We start with a 74-residue minibinder, modelled against a thioredoxin family protein from Cytophagales.

Here is the target: MKSTTLLLLFSCLIFIDVRADEPTGIKFFTGSWQDVLTESRRQNKPIFVDFYTNWCPPCRRMAREAFPNVTIGAKFNEHFISYQVNAEIGEGTDLAKRYAVQSYPTALYIIPTGELVHRAVGYAGVKAMLQQANMVLSMREVRRSRRKRISTDNPVSSAIPKQIDSIQTDSIRD

And the starting design: DEYDDWYEYDDEELRRIFREFLEFLRERYGREIDRLEELFPDPFILRGGDMTPEERRRFMEAFREFMREYKRRQ

The predicted pose of the binder on its target:
Amino acid sequence: MKSTTLLLLFSCLIFIDVRADEPTGIKFFTGSWQDVLTESRRQNKPIFVDFYTNWCPPCRRMAREAFPNVTIGAKFNEHFISYQVNAEIGEGTDLAKRYAVQSYPTALYIIPTGELVHRAVGYAGVKAMLQQANMVLSMREVRRSRRKRISTDNPVSSAIPKQIDSIQTDSIRD
Amino acid sequence: DEYDDWYEYDDEELRRIFREFLEFLRERYGREIDRLEELFPDPFILRGGDMTPEERRRFMEAFREFMREYKRRQ
């Protein structure tokens, strides 16, 4: 009678541990833009923003190939708050205007202060997207923001980020 | 799915296909496609603009017609 109780305890511990390790594609944050900024400040993580539209063949290819990719998911889920913006609806229209998004898909990389640090126009494939993430994470502005304690009352709306030249990030080479 | 042909080819082949498609459109419609080339110069970038739902439908119909011919040549 005493041996059966011990076996049940071991069973429970094994079940709990196994469920935590499943790799996935990108997990996109749900909520408003303000919620994204709050989460970015709470975690000290930069934001990856995918701007798309309702009809966009290259956006559809990106979503089919890159977002479910487990290597992409591992990189982006660990290092970024990932967010999607439909530029045609709701606050997405105002966000596209604010960040001067005129082509799709467009990736914006934004630090917790709301400052735009990198823009990538178009979809250039999984490998290019991984290279882009690695380059962003190596930037001085990004590394500095990950070390700093960011005030929760930072007035993000007080400054428009400097336009980063999209030519430097022309990712159509592959 | 209406986008299936957009997924089927690697990046370099899709770029070549898209250039051939734009040549096909110019032969049939002439300068009428100048605006389309401005909005969709590359298969990996759609520039923001004012493609109407009807323009989008016509684009996809023409692309499917072109792809049927392209695949026959393969």

Every structure and effect that follows is a model's prediction, untested by experiment.

The binder gathers around the target's Trp55, touching it with Tyr3, Phe40, Leu46, Met51, Arg56, Phe59 and Met60. Nearby, target Arg61 meets binder Tyr7 and forms a salt bridge with binder Asp11. A binder loop adds backbone hydrogen bonds, from Phe44, Leu46 and Gly48 to target Tyr123, Tyr104 and Gln102 respectively. All substitutions are in the binder, each made on the best design so far.

## Mutant 1: F40Q+R56Y

Carrying F40Q+R56Y, the binder forms a predicted interaction far weaker than the starting design's. Before the change, Phe40 covers target Trp55, Pro57 and Pro58, and Arg56 pairs with target Glu88. Afterwards, no reliable pose emerges. Losing either the nonpolar cover or the charge could be responsible.

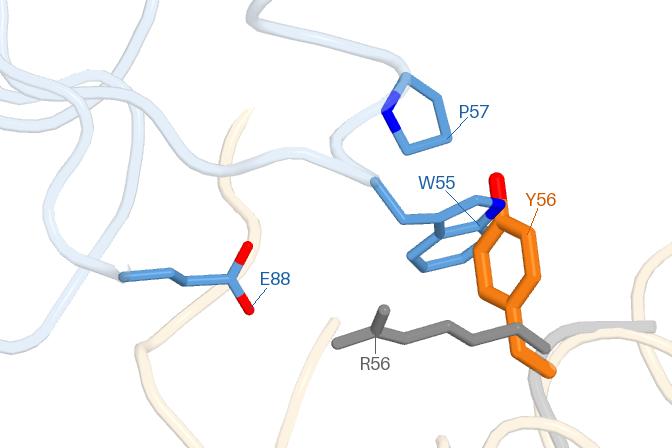
R56Y, overlaid on the earlier pose, with the old side chain gray, the new one orange, and target Trp55, Pro57 and Glu88 blue. Dashes in these pictures mark polar contacts in a single prediction; the text goes by what most predictions agree on, which may be fewer bonds.

## Mutant 2: L46A+F59M

Introduced into the starting design, L46A+F59M produces a large loss in predicted binding. Both original residues touch target Trp55, and Leu46 also reaches target Cys56. The mutant cannot be placed confidently. Alanine probably leaves a hollow, though the lost ring at 59 may matter too.

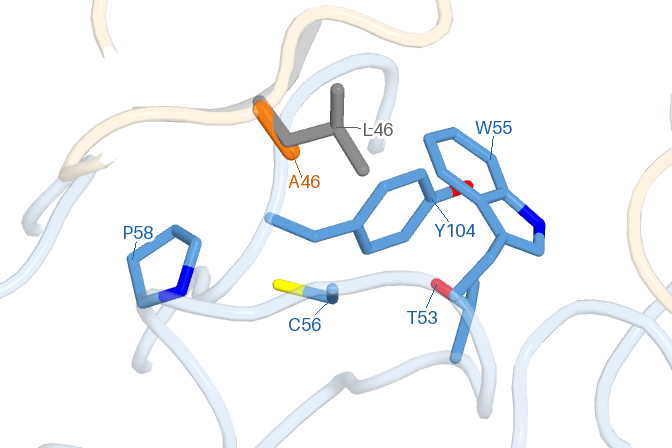
L46A beside target Trp55, Cys56, Pro58 and Tyr104.

## Mutant 3: Y3F+L46Y

Y3F+L46Y, compared with the starting design, is predicted to enhance affinity. Phe3 gives up a hydrogen bond to target Trp55 but keeps its packing. Tyr46 retains leucine's contacts and extends to target Pro58, while the binder's Ile45 and Gly48 lose contacts. Aromatic rings sit well against proline, which may explain the gain, but neither substitution is tested alone. We carry both forward.

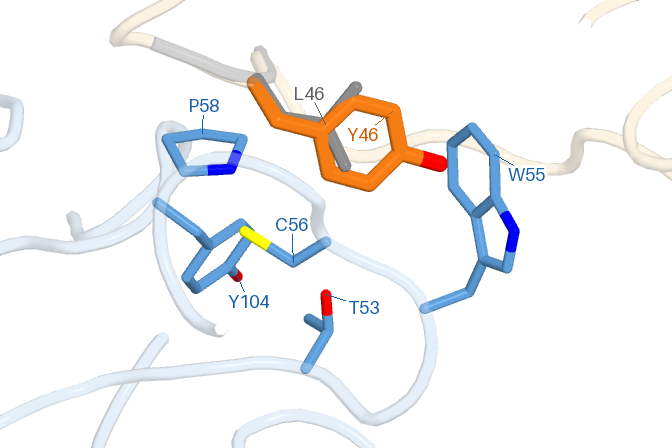
L46Y among target Trp55, Cys56, Pro58 and Tyr104.

## Mutant 4: P41Y+D42Y

It seems that P41Y+D42Y, placed in the best design so far, is highly unfavorable to predicted binding. Neither original loop residue holds the target steadily, so direct contacts don't explain why the pose becomes uncertain. Perhaps they shape the loop that presents binder Phe40 and Phe44.

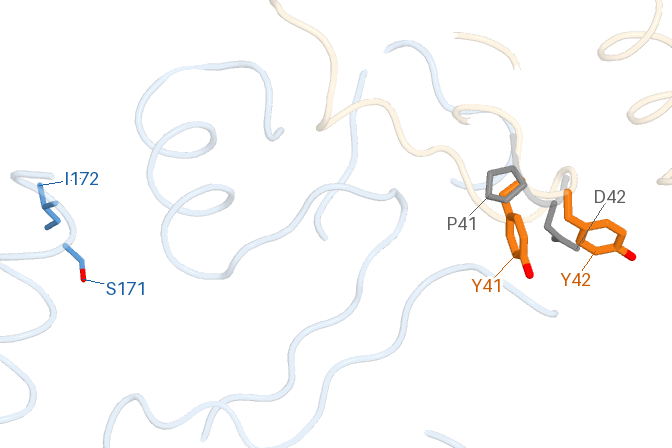
P41Y+D42Y, with target Ser171 and Ile172.

## Mutant 5: W6F+P41E

Next to the best design so far, the W6F+P41E mutant is predicted to bind far worse. In helix 1, Trp6 rests on target Pro57, whereas Phe6 meets target Trp55 and Arg60 in a shifted pose. Binder Phe3 leaves target Pro57 and Arg60, and binder Asp1 loses its salt bridge to that arginine. Position 41 has no lasting contact either way, but could act through loop shape.

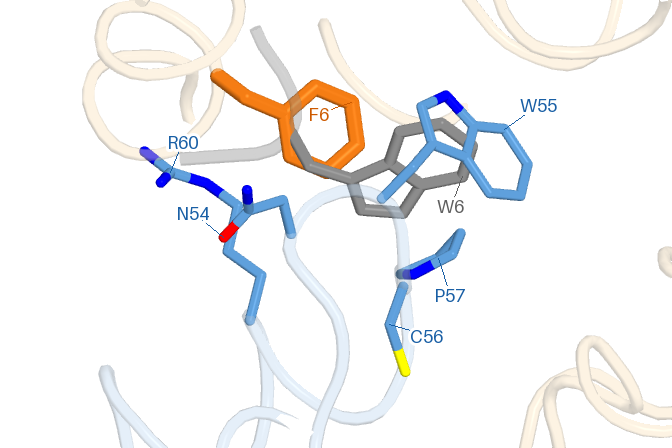
W6F near target Trp55, Pro57 and Arg60, with the old binder overlaid on the new pose.

## Mutant 6: D42Y+R47D

With D42Y+R47D, the modelled interaction is much weaker than that of the best design so far. Arg47 only grazes target Gln102 and Ser103, and Asp42 has no steady partner. The mutant finds no dependable pose, which these sparse contacts don't explain.

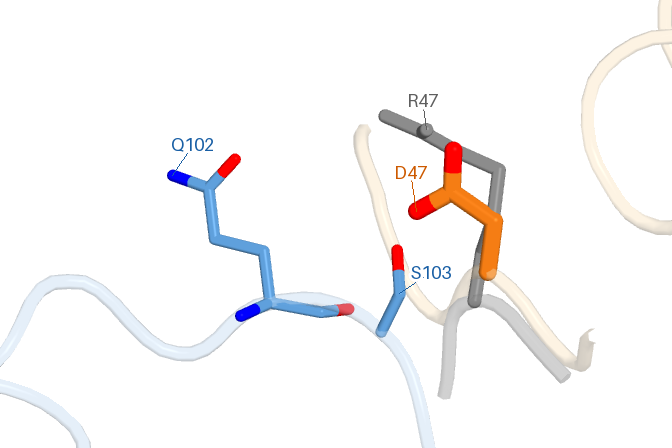
R47D beside target Gln102 and Ser103.

## Mutant 7: D10W+D42R

Introducing D10W+D42R produces a steep loss in computed binding. Of these loop aspartates, only Asp10 even brushes the target, at Arg61, and the mutant's placement is uncertain. Making the binder more positive may suit this arginine-rich site poorly, or replacing Asp42 may disturb its loop.

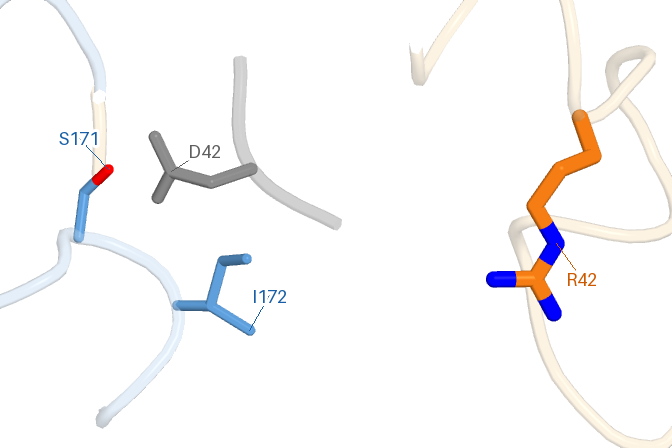
D42R, overlaid on the earlier pose, with target Ser171 and Ile172.

## Mutant 8: M51T+R56K

M51T+R56K is predicted to enhance affinity over the best design so far. In the loop, Thr51 gives up methionine's contact with target Trp55, while Lys56 in helix 4 lies against that ring as arginine did. Binder Tyr46 gains packing against target Tyr104. The loop may settle better, though we can't say which substitution is responsible. We keep both.

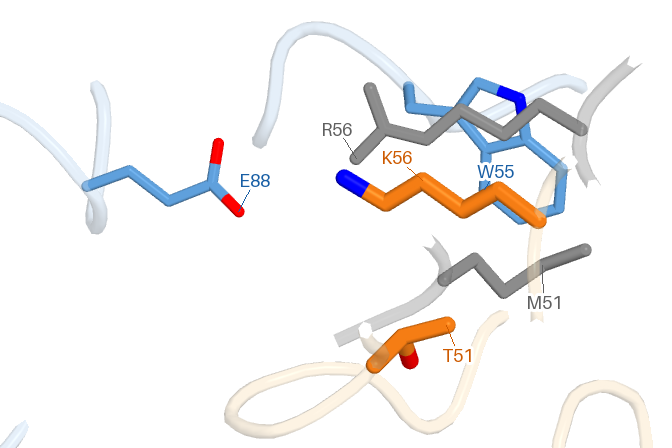
M51T+R56K near target Trp55 and Glu88.

## Mutant 9: L14D+K56S

In the best design so far, L14D+K56S appears very unfavorable to modelled binding. Leu14, in helix 2, hardly reaches target Arg61, while Lys56 leans on target Trp55. The mutant has no convincing pose. Serine is probably too short to replace lysine, and aspartate may unsettle the binder's own packing.

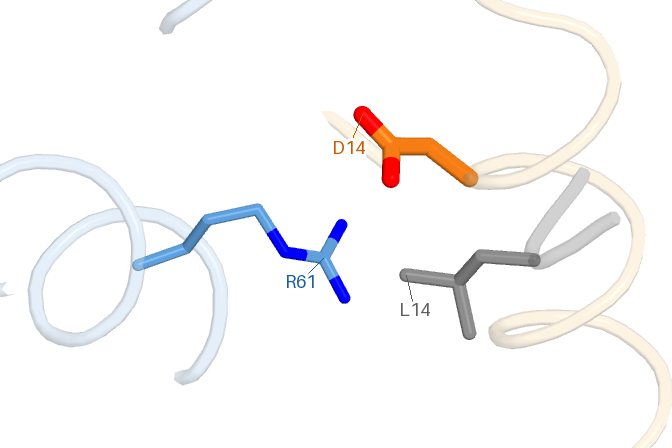
L14D beside target Arg61.

## Mutant 10: E2R+F59W

Next to the best design so far, E2R+F59W is expected to bind worse. Near the binder's N-terminus, Glu2 hydrogen-bonds to target Trp55, and Arg2 loses that contact. Trp59 packs against the same tryptophan as phenylalanine did. The missing bond is a plausible cause, although the bigger ring could contribute.

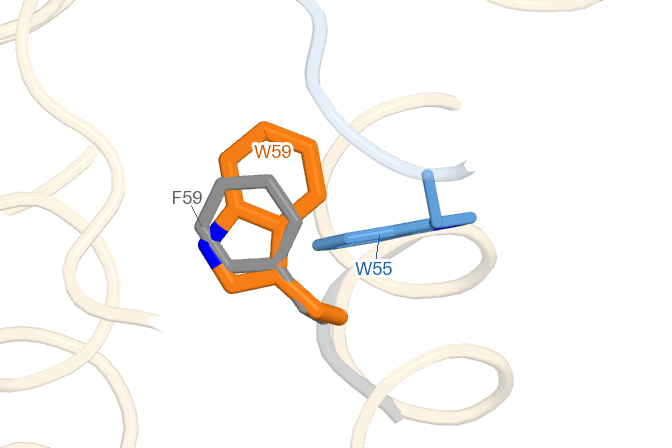
F59W against target Trp55.

## Mutant 11: P41Y+P43F

Carrying P41Y+P43F, the binder has a far weaker predicted interaction than the best design so far. Pro43 just skims target Pro58, and Pro41 has no stable contact, yet the mutant cannot be positioned reliably. Prolines restrict the backbone, so these may hold the loop in a useful shape.

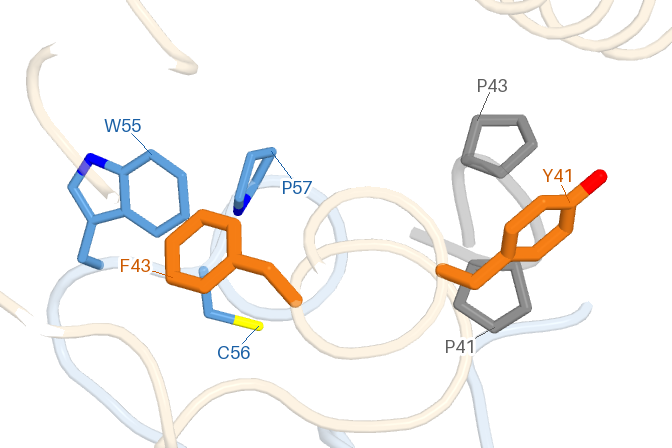
P41Y+P43F, overlaid on the earlier pose, with target Trp55, Cys56 and Pro57.

## Mutant 12: E2Y+K56R

Introduced into the best design so far, E2Y+K56R produces a large drop in predicted binding. Arg56 stays on target Trp55 and forms a salt bridge with target Glu88, but Tyr2 trades glutamate's hydrogen bond to that tryptophan for a glancing touch. Both replacements of Glu2 now accompany losses, suggesting its bond matters, though neither is isolated.

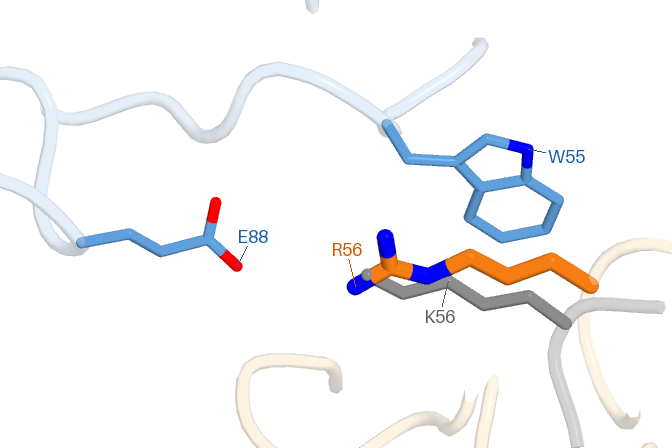
K56R with target Trp55 and Glu88.

## Mutant 13: Y9D+P43V

Y9D+P43V, compared with the best design so far, is predicted to reduce affinity sharply. Loop position 9 loses its backbone hydrogen bond to target Arg61, and binder Phe44 also comes off that arginine. Val43, like proline, scarcely meets target Pro58. Aspartate might seem a natural partner for arginine, but no salt bridge appears; local backbone geometry may count for more.

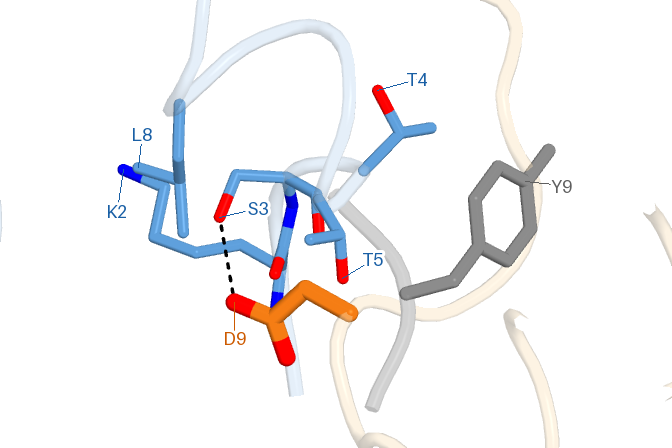
Y9D near target Lys2, Ser3, Thr4, Thr5 and Leu8, with the old binder overlaid on the new pose.

## Mutant 14: D10Y+F59Y

It seems that D10Y+F59Y is strongly unfavorable to computed binding. Tyr10 gains packing against target Arg61 and Glu65, and hydrogen-bonds to the latter. But binder Asp11 loses its salt bridge, and Tyr59 nearly lets go of target Trp55. The new contacts apparently cannot repay those losses.

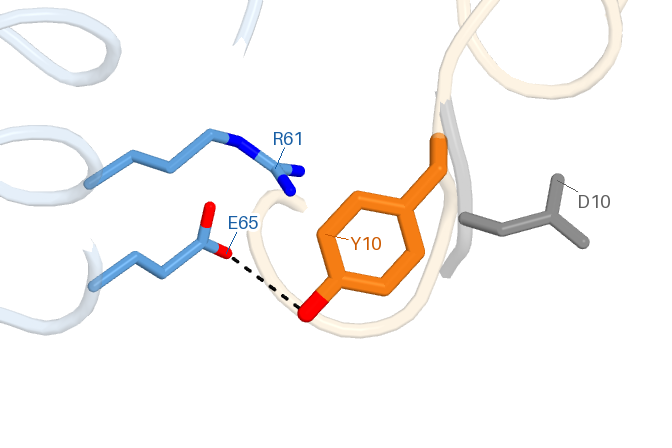
D10Y beside target Arg61 and Glu65.

## Mutant 15: F40Y+K56M

Beside the best design so far, F40Y+K56M is modelled to bind much worse. Tyr40 adds contact with target Pro58, and Met56 remains on target Trp55. Elsewhere, binder Phe44 and Tyr46 lose their packing against target Arg61 and Tyr104 respectively. The added hydroxyl may nudge the loop, or lysine's charge may be missed.

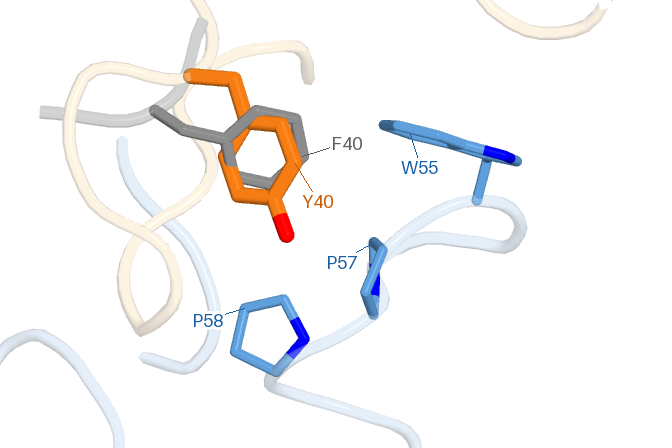
F40Y against target Trp55, Pro57 and Pro58.

## Mutant 16: F3Y+F40Y

With F3Y+F40Y, the predicted interaction is far weaker than that of the best design so far. Each ring gains a hydroxyl. Tyr40 again reaches target Pro58, but Tyr3 slips off target Trp55, and binder Asp1 loses its salt bridge to target Arg60. This largely nonpolar patch may accommodate plain phenyl rings more easily.

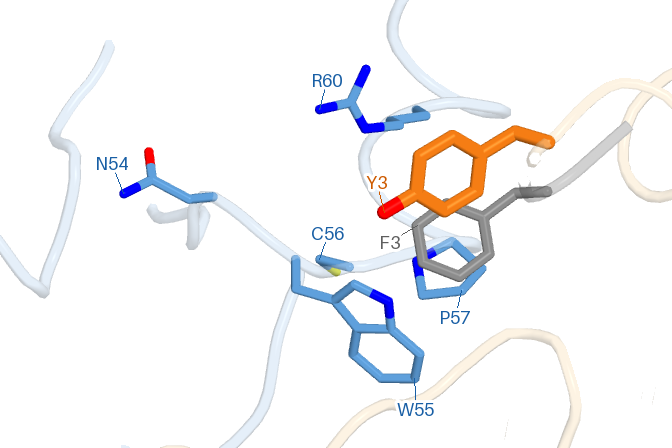
F3Y near target Trp55, Pro57 and Arg60.

## Mutant 17: I45W+Y46W

I45W+Y46W is predicted to reduce affinity greatly relative to the best design so far. Trp45 settles on target Ser103 and Val121, which isoleucine only brushes. Trp46 keeps tyrosine's contacts and adds a hydrogen bond to the backbone of target Trp55. However, binder Trp6 and Phe44 lose contacts with target Arg61, so the extra bulk may pry that side away.

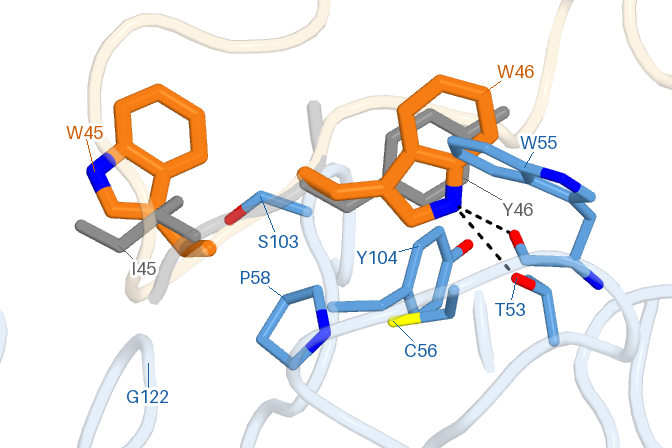
I45W+Y46W among target Trp55, Cys56, Pro58, Ser103 and Tyr104.

## What this target wants

The best design overall is mutant 8, which carries Y3F+L46Y+M51T+R56K and is predicted to bind far better than the start.

Its sequence is: DEFDDWYEYDDEELRRIFREFLEFLRERYGREIDRLEELFPDPFIYRGGDTTPEEKRRFMEAFREFMREYKRRQ

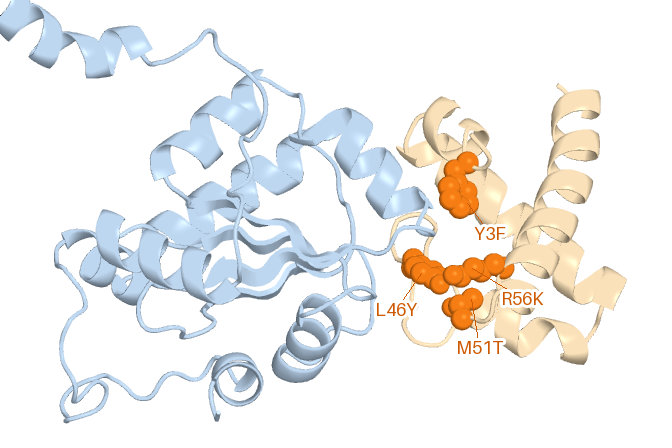
The final complex, with the target pale blue, the binder pale orange, and side chains that differ from the start as orange spheres.

The predictions favor a largely nonpolar enclosure around target Trp55, Pro57 and Pro58. On the binder, that means phenylalanine at 3, 40 and 59, tryptophan at 6, tyrosine at 46, and the long side chains of Lys56 and Met60. Because substitutions come in pairs, each individual preference remains an inference.

Around that core, they favor well-placed acids: binder Asp1 at target Arg60, binder Glu2 at target Trp55, and binder Asp11 at target Arg61. That last arginine is also held by the rings of binder Tyr7 and Phe44 and the backbones of binder Trp6 and Tyr9. The binder's Phe44, Tyr46 and Gly48 secure their loop through backbone hydrogen bonds.

The predictions argue against very short side chains at binder positions 46 and 56, hydroxyls on the rings at 3, 40 and 59, and paired tryptophans at 45 and 46. They also favor leaving the binder's Pro41, Asp42 and Pro43 alone, although these hardly touch the target. Above all, they favor preserving the hold on target Trp55 and Arg61 over adding contacts at its expense.